Engineer: How does a binder cover a helical surface where exposed hydrophobic and aromatic side chains lie among polar groups that need partners when buried? The target is a putative periplasmic cytochrome c from Sulfurimonas, and the binder is a 64-residue minibinder.

Target sequence: MKKMILALAATSVLALANDTTVSATMSLMTQGMNQIQAGFLYSNKEDIAAGITVLENANAIFANVDVSHFIKNNNKVQVTHNINKNVDKNIKALKKAVVADNYTDATREYGELTANCIACHKIVRGW

Starting binder: SHPVVNFLDDEEFAVFIPTNAAFNAYLEARANGDSDGVIEARRQRAIPLFEGFNRFVPEHRRRQ

The predicted pose of the binder on its target:
Amino acid sequence: MKKMILALAATSVLALANDTTVSATMSLMTQGMNQIQAGFLYSNKEDIAAGITVLENANAIFANVDVSHFIKNNNKVQVTHNINKNVDKNIKALKKAVVADNYTDATREYGELTANCIACHKIVRGW
Amino acid sequence: SHPVVNFLDDEEFAVFIPTNAAFNAYLEARANGDSDGVIEARRQRAIPLFEGFNRFVPEHRRRQ
Repeated sequence: MKKMILALAATSVLALANDTTVSATMSLMTQGMNQIQAGFLYSNKEDIAAGITVLENANAIFANVDVSHFIKNNNKVQVTHNINKNVDKNIKALKKAVVADNYTDATREYGELTANCIACHKIVRGW
Repeated sequence: SHPVVNFLDDEEFAVFIPTNAAFNAYLEARANGDSDGVIEARRQRAIPLFEGFNRFVPEHRRRQ
């Protein structure tokens, strides 16, 4: 009884840790995106920069998450890894564009960033 | 299928799409150097969608 309970608890902790990491990083990404939009809408460059930092850190953590159990088709796991790499590139380029006050680059990189977010959500949810 | 924890669900996504589209239209107007009137009109369209999304997601998740 005690040995079986300990084994089940350890397995449950590992599964909860992965799911908790997904929950935390997606929540931080939502917060970061919200702060970026607020910064643009209310002309607050400091909020834009802060939101980008939150988003960049959350995406770096998410890159280490095992998404294979969320995806029915294992052939698509590599596509999600490529999307994550592209998201990281978009975030870094958006940061550079904001620092340079380059709205042409910022608009392009933000648009591509959200397209990659949508693409990954389609794969994970099976849309 | 396996539940996807804290990814946007279908209802949250349906609110996100028009919010994001209005925000992108605002950024595009600024990037294109459109008139101040066009830029402000797009900003004024984007703000209520942005604020609506911010109200919707927490309320929706409390009901789950």

Analyst: The binder lays an N-terminal loop and two helices against that surface, mixing nonpolar packing with hydrogen bonds. All structures and binding changes here are computed, with no measurement to confirm them. Each candidate carries one or more swaps in the binder and is compared with the parent, the best design so far.

Engineer: F to V at position 7, with N to D at position 54, would impair recognition of the target. True?

Analyst: True, predicted recognition is greatly impaired. In the parent, loop residue F7 touches the target's V22, M26, H121 and V124, while N54 on helix 2 hydrogen-bonds to target N34. The candidate has no reliable pose, so the smaller side chain and the added charge both remain suspects.

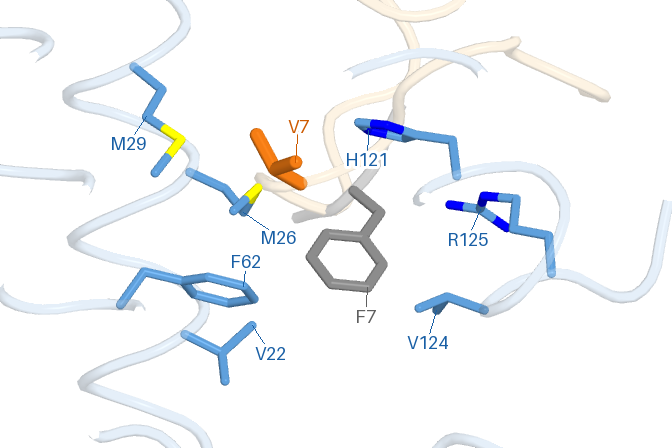
F to V at position 7, overlaid on the parent's pose, with the old side chain gray, the new one orange and target residues including M26 and H121 blue. In every panel, a dashed line is a polar contact in that particular model; the text follows the consensus of the predictions, so the two can differ.

Engineer: Would Y to V at position 26, with R to Y at position 30, make binding any different from the parent's?

Analyst: Yes, it is predicted to be much weaker. On the parent's helix 1, Y26 lies against target F40 and L41 and hydrogen-bonds to the F40 backbone, while R30 bonds to target Y103. Valine cannot replace that hydroxyl, but the candidate's placement is uncertain and neither swap is isolated.

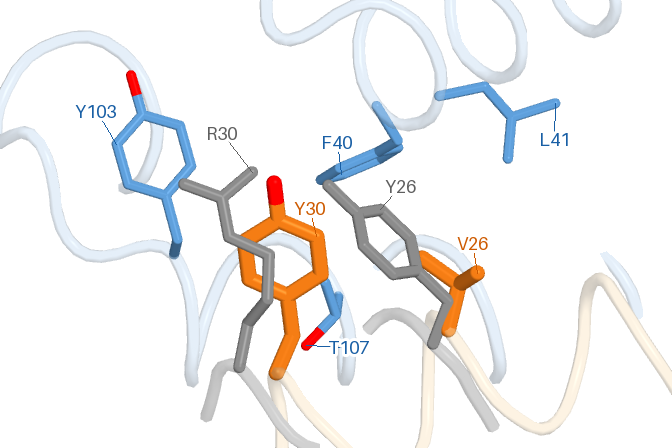
Y to V at position 26 and R to Y at position 30, beside target F40, L41 and Y103.

Engineer: What happens to affinity with F to A at position 7?

Analyst: Predicted affinity falls sharply, and no convincing complex emerges. A methyl group probably cannot span the target patch from V22 to H121, which suggests that this parent relies on the ring to anchor its loop.

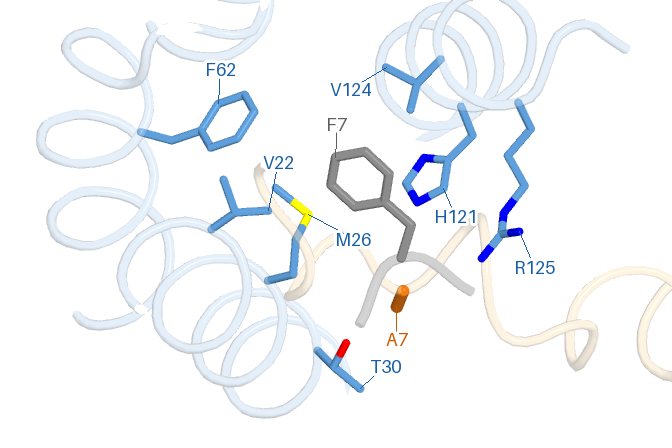
F to A at position 7, overlaid on the parent's pose near target V22, M26 and H121.

Engineer: How does D to F at position 10, with E to V at position 51, look for binding?

Analyst: Very poor; modelled binding deteriorates badly. The parent's D10 hydrogen-bonds to target W127, and its E51 to target Y42. Neither replacement side chain can accept those bonds, though without a dependable pose I cannot tell which loss matters.

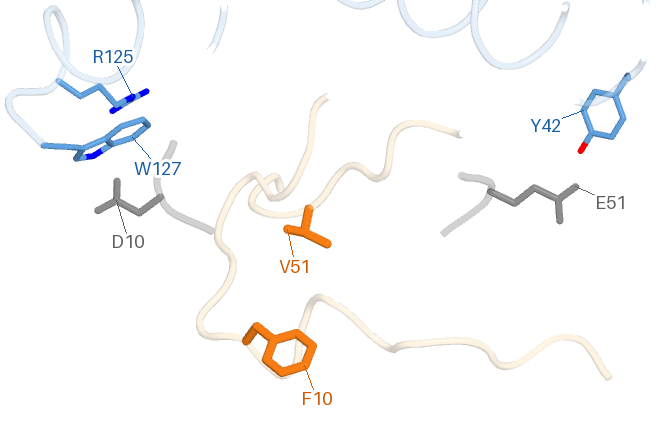
D to F at position 10 and E to V at position 51, overlaid on the parent's pose near target Y42, R125 and W127.

Engineer: F to W at position 13, with L to Q at position 27, would impair recognition. True?

Analyst: True, recognition is predicted to suffer. At binder position 13, tryptophan keeps target I118 but trades W127 for H121. Glutamine at position 27 keeps target F40 and T107 but loses Y110, perhaps because an amide suits that aromatic face less than leucine does. Other contacts shift too, so the cause stays open.

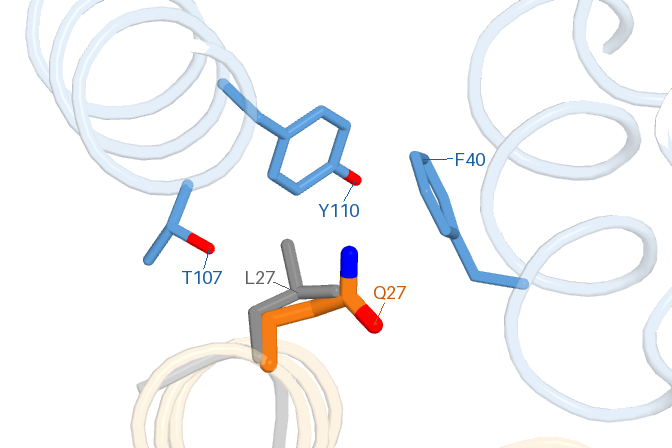
L to Q at position 27, beside target F40, T107 and Y110.

Engineer: Would F to L at position 7 leave the binder holding the target any differently?

Analyst: Yes, far more weakly in the prediction, with no settled pose. Leucine is hydrophobic and fairly large, so greasiness alone seems insufficient. In this parent, the flat ring may fit best between target M26 and H121.

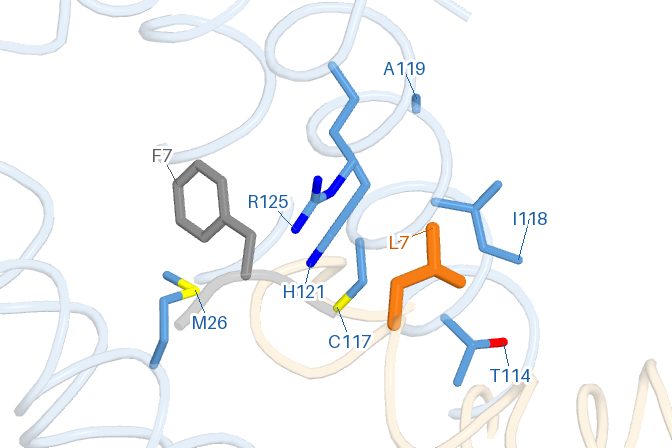
F to L at position 7, overlaid on the parent's pose with target M26, I118 and H121.

Engineer: What happens to affinity when Y to Q at position 26 is introduced?

Analyst: Computed affinity drops steeply, and the binder cannot be placed with confidence. Glutamine can donate hydrogen bonds, but probably lacks the reach and surface that let tyrosine bond to the target's F40 backbone while covering F40 and L41.

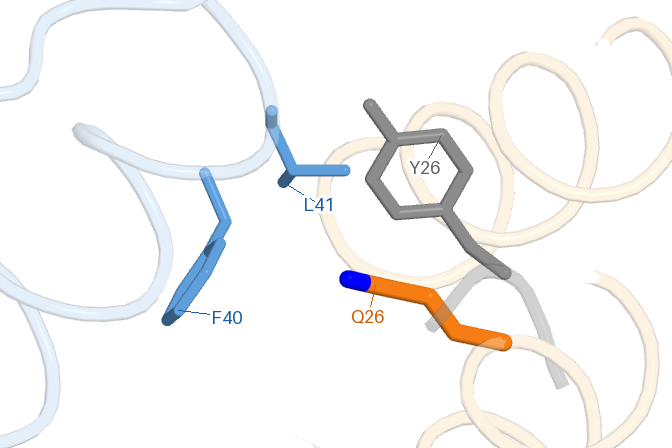
Y to Q at position 26, overlaid on the parent's pose beside target F40 and L41.

Engineer: How does D to Q at position 9 look for binding?

Analyst: Poor; predicted binding deteriorates greatly, leaving no trustworthy pose. The parent's D9, in the loop, only grazes target R125, so contacts do not explain this. Losing a negative charge near that arginine is one possibility.

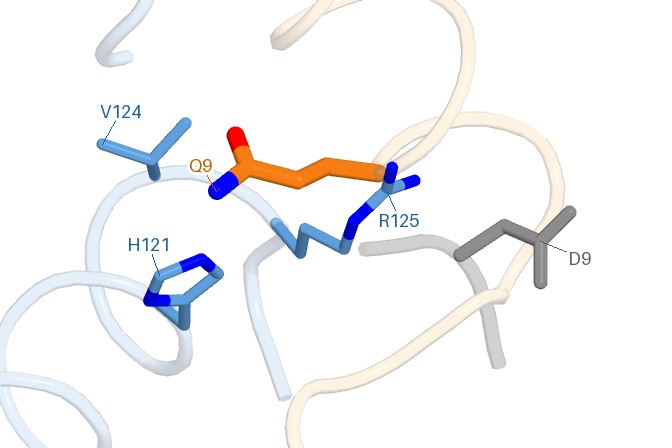
D to Q at position 9, overlaid on the parent's pose near target H121, V124 and R125.

Engineer: N to F at position 6, with N to I at position 24, would impair recognition. True?

Analyst: Not true; predicted recognition improves greatly, and this becomes the parent. Binder position 6 gives up a hydrogen bond to target S23 and rests against D19, V22 and F70. Position 24 on helix 1 still meets target Y110, now with a nonpolar side chain, and binder I17 gains target I118. Either swap could help by burying hydrophobic surface.

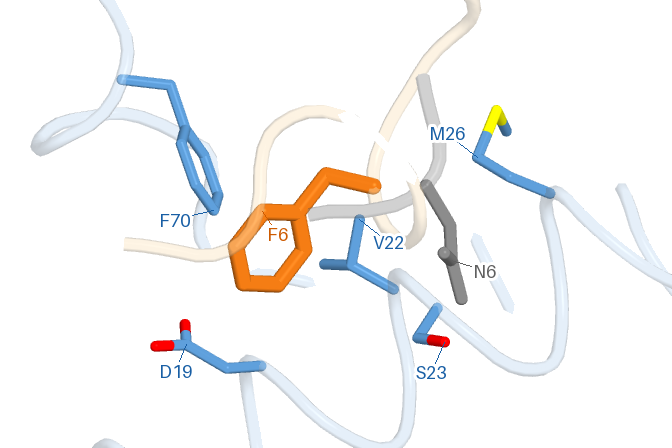
N to F at position 6, among target D19, V22, S23 and F70.

Engineer: Would P to Y at position 58 make the binder bind any differently?

Analyst: No, essentially no differently by prediction, so the parent stays. Neither residue at this helix 2 position keeps a steady contact with the target. Some loop contacts rearrange without evident benefit.

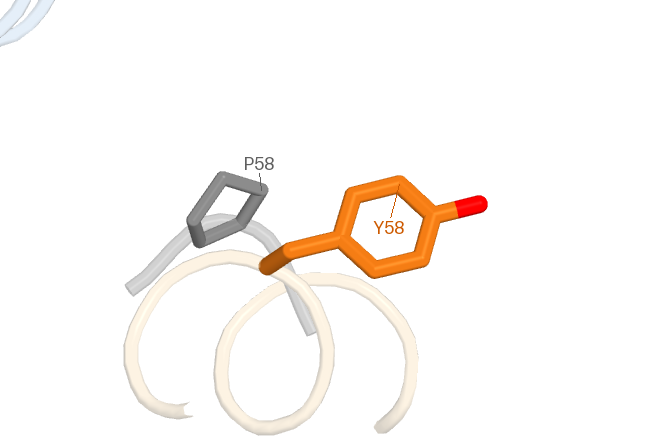
P to Y at position 58, with no target residue near enough to draw.

Engineer: What happens to affinity with D to E at position 9 and N to D at position 54?

Analyst: Predicted affinity holds steady, and neither swap is kept. Binder E9 retains the charge but has no stable target contact, and D54 preserves the hydrogen bond to target N34. Among other shifts, binder D10 gains a salt bridge to target R125 while binder I47 and E51 lose target Y42, which may balance out.

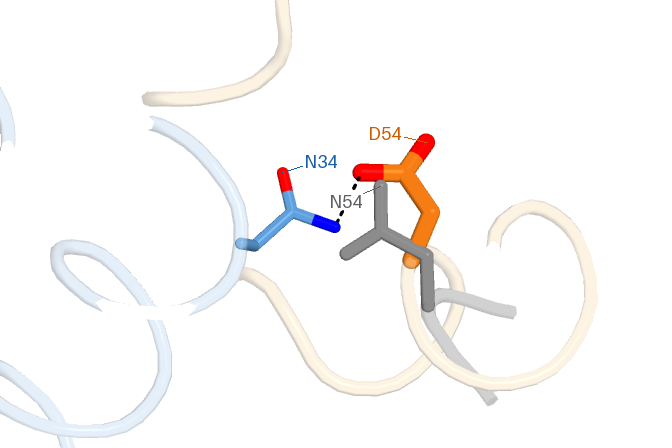
N to D at position 54, beside target N34.

Engineer: How does F to N at position 6, with F to W at position 16, look for binding?

Analyst: Promising: modelled binding improves, making this the parent. Binder position 6 leaves target D19, V22 and F70 and only brushes M26 and H121. On helix 1, W16 keeps target I118 and adds T114. The larger ring plausibly fills more of the interface, though no candidate isolates it.

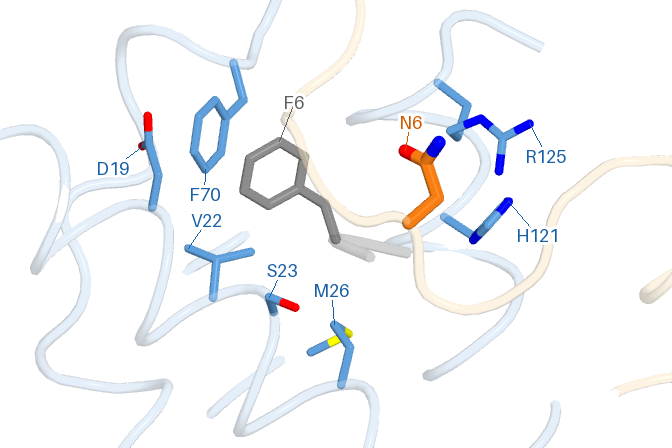
F to N at position 6, with target D19, V22, M26, F70 and H121.

Engineer: R to M at position 30, with A to Y at position 46, would impair recognition. True?

Analyst: True, recognition is expected to weaken. Binder M30 still touches target Y103 but loses the hydrogen bond. On helix 2, Y46 bonds to target Q37 and leans on L41, which alanine hardly reaches. Meanwhile binder F23 loses target L41 and binder Y26 loses target F40, so the new ring may crowd its neighbours.

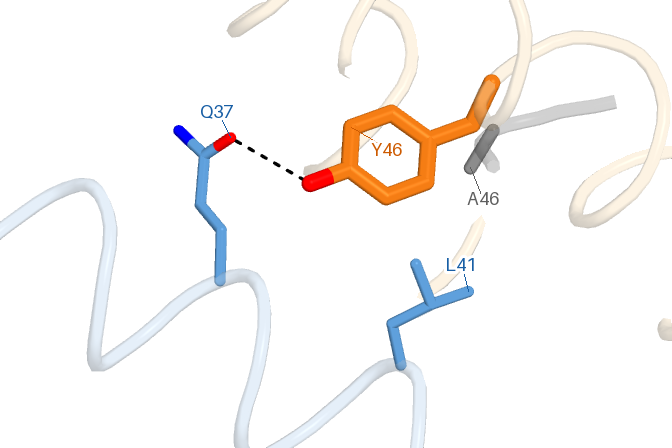
A to Y at position 46, beside target Q37 and L41.

Engineer: Would N to L at position 6, with F to G at position 7, change how strongly it binds?

Analyst: No, predicted binding is about the same, and the parent stands. The ring's packing against target M26 and H121 goes, but the loop resettles. Binder L6 reaches target M29 and C117 and makes a backbone hydrogen bond to T30, while G7 bonds backbone to backbone with target M26. These contacts may compensate.

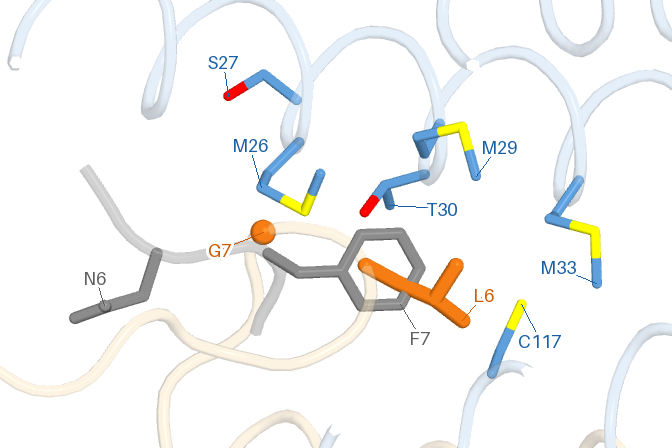
N to L at position 6 and F to G at position 7, with the parent overlaid on the new pose near target M26, M29, T30 and C117.

Engineer: What happens to affinity with D to G at position 10 and A to G at position 31?

Analyst: Computed affinity stays level, so neither carries forward. Binder position 10 loses its salt bridge to target R125 and its hydrogen bond to W127. Position 31 exchanges contact with target Y103 for a backbone hydrogen bond to T104. A new bond from binder N6 to target R125 may offset some of the loss.

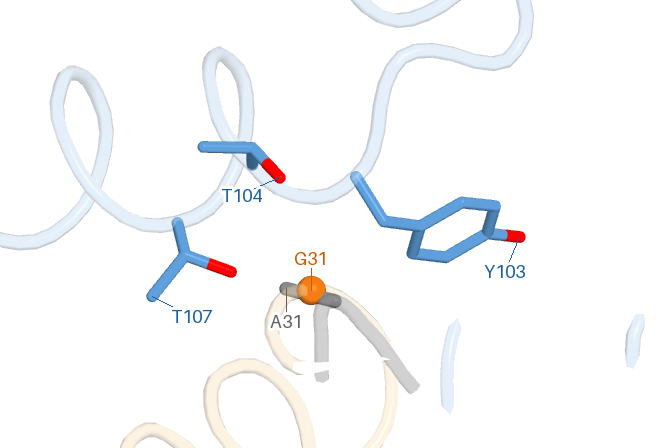
A to G at position 31, near target Y103, T104 and T107.

Engineer: How does V to F at position 5, with R to L at position 30, look for binding?

Analyst: Unremarkable, with predicted binding unchanged and the parent retained. Binder V5 has no steady partner, whereas F5 nestles among target V22, F62, F70 and V124. Binder L30 keeps touching target Y103 without arginine's hydrogen bond. A gain and a loss may cancel, or both may be minor.

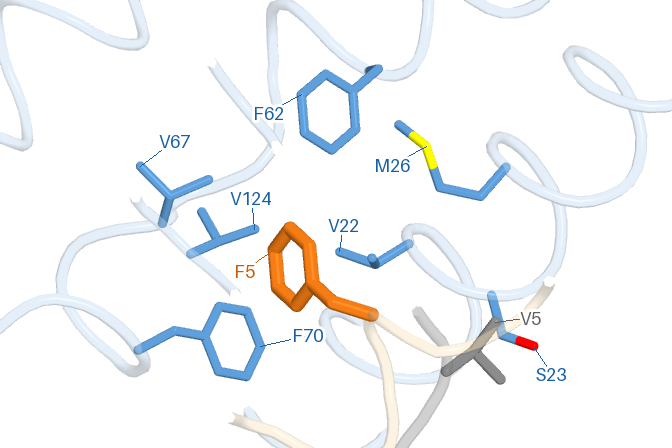
V to F at position 5, among target V22, F62, F70 and V124.

Engineer: L to V at position 27, with A to G at position 46, would impair recognition. True?

Analyst: True, and severely so in the prediction. The shorter V27 keeps target T107 but no longer reaches F40 or Y110. Binder position 46 only skims target L41 either way. Lost packing against the aromatic pair is a likely cause, although glycine could also loosen helix 2.

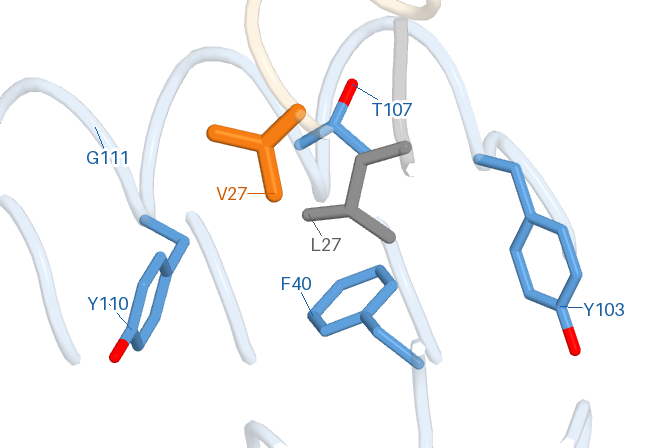
L to V at position 27, beside target F40, T107 and Y110.

Engineer: Would F to A at position 7 leave this parent binding any differently?

Analyst: Yes, it is predicted to bind more strongly, and the swap is kept. Binder A7 gives up target H121, stays against M26 and gains a backbone hydrogen bond to S27. The same swap fares far worse in the starting design. Perhaps, with W16 and I24 present, helix 1 holds well enough for the loop to give up its ring and settle differently.

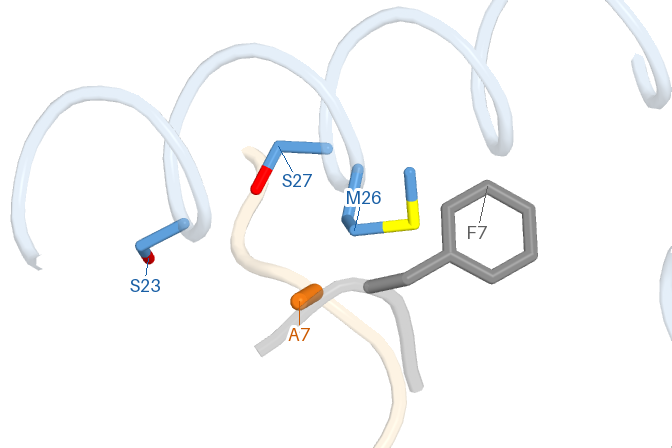
F to A at position 7, with the parent overlaid on the new pose near target S23, M26 and S27.

Engineer: Which candidate ranks highest overall?

Analyst: That one, with predicted binding far better than the start's and a confidently modelled interface. It carries F to A at position 7, F to W at position 16 and N to I at position 24, with position 6 back to asparagine.

Its sequence: SHPVVNALDDEEFAVWIPTNAAFIAYLEARANGDSDGVIEARRQRAIPLFEGFNRFVPEHRRRQ

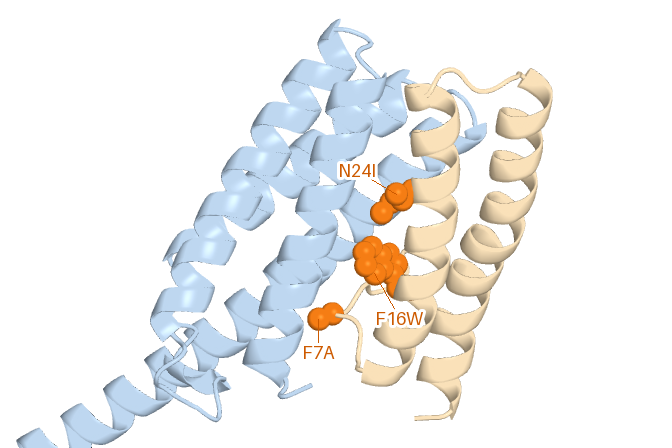
The whole final complex, with the target pale blue, the binder pale orange and side chains that differ from the start as orange spheres.

Engineer: So what does this target want from a binder?

Analyst: The predictions favor a broad hydrophobic face on helix 1. Binder W16 covers target M33 and T114, and I24 meets target Y110, though each arrives alongside another swap. Binder F23 and L27 span target F40 and Y110, and Y26 supplies both a ring and a hydroxyl for the F40 backbone. Binder F13 covers target I118 and W127, while I47 and F50 on helix 2 cover target L41 and Y42.

Polar partners complete the modelled interface: binder N20 with target Q37, Y110 and T114, binder D10 with target R125 and W127, and binder R30 with target Y103. The last two appear replaceable in some pairings.

The predictions argue against removing the ring at binder position 26 and, in the starting design, against glutamine at 9. From paired swaps, they also caution against a shorter or polar residue at 27 and tyrosine or glycine at 46. The loop depends on context: position 7 favors phenylalanine in the starting design, but with W16 and I24 present it favors alanine, with the loop's backbone hydrogen-bonded to target S27.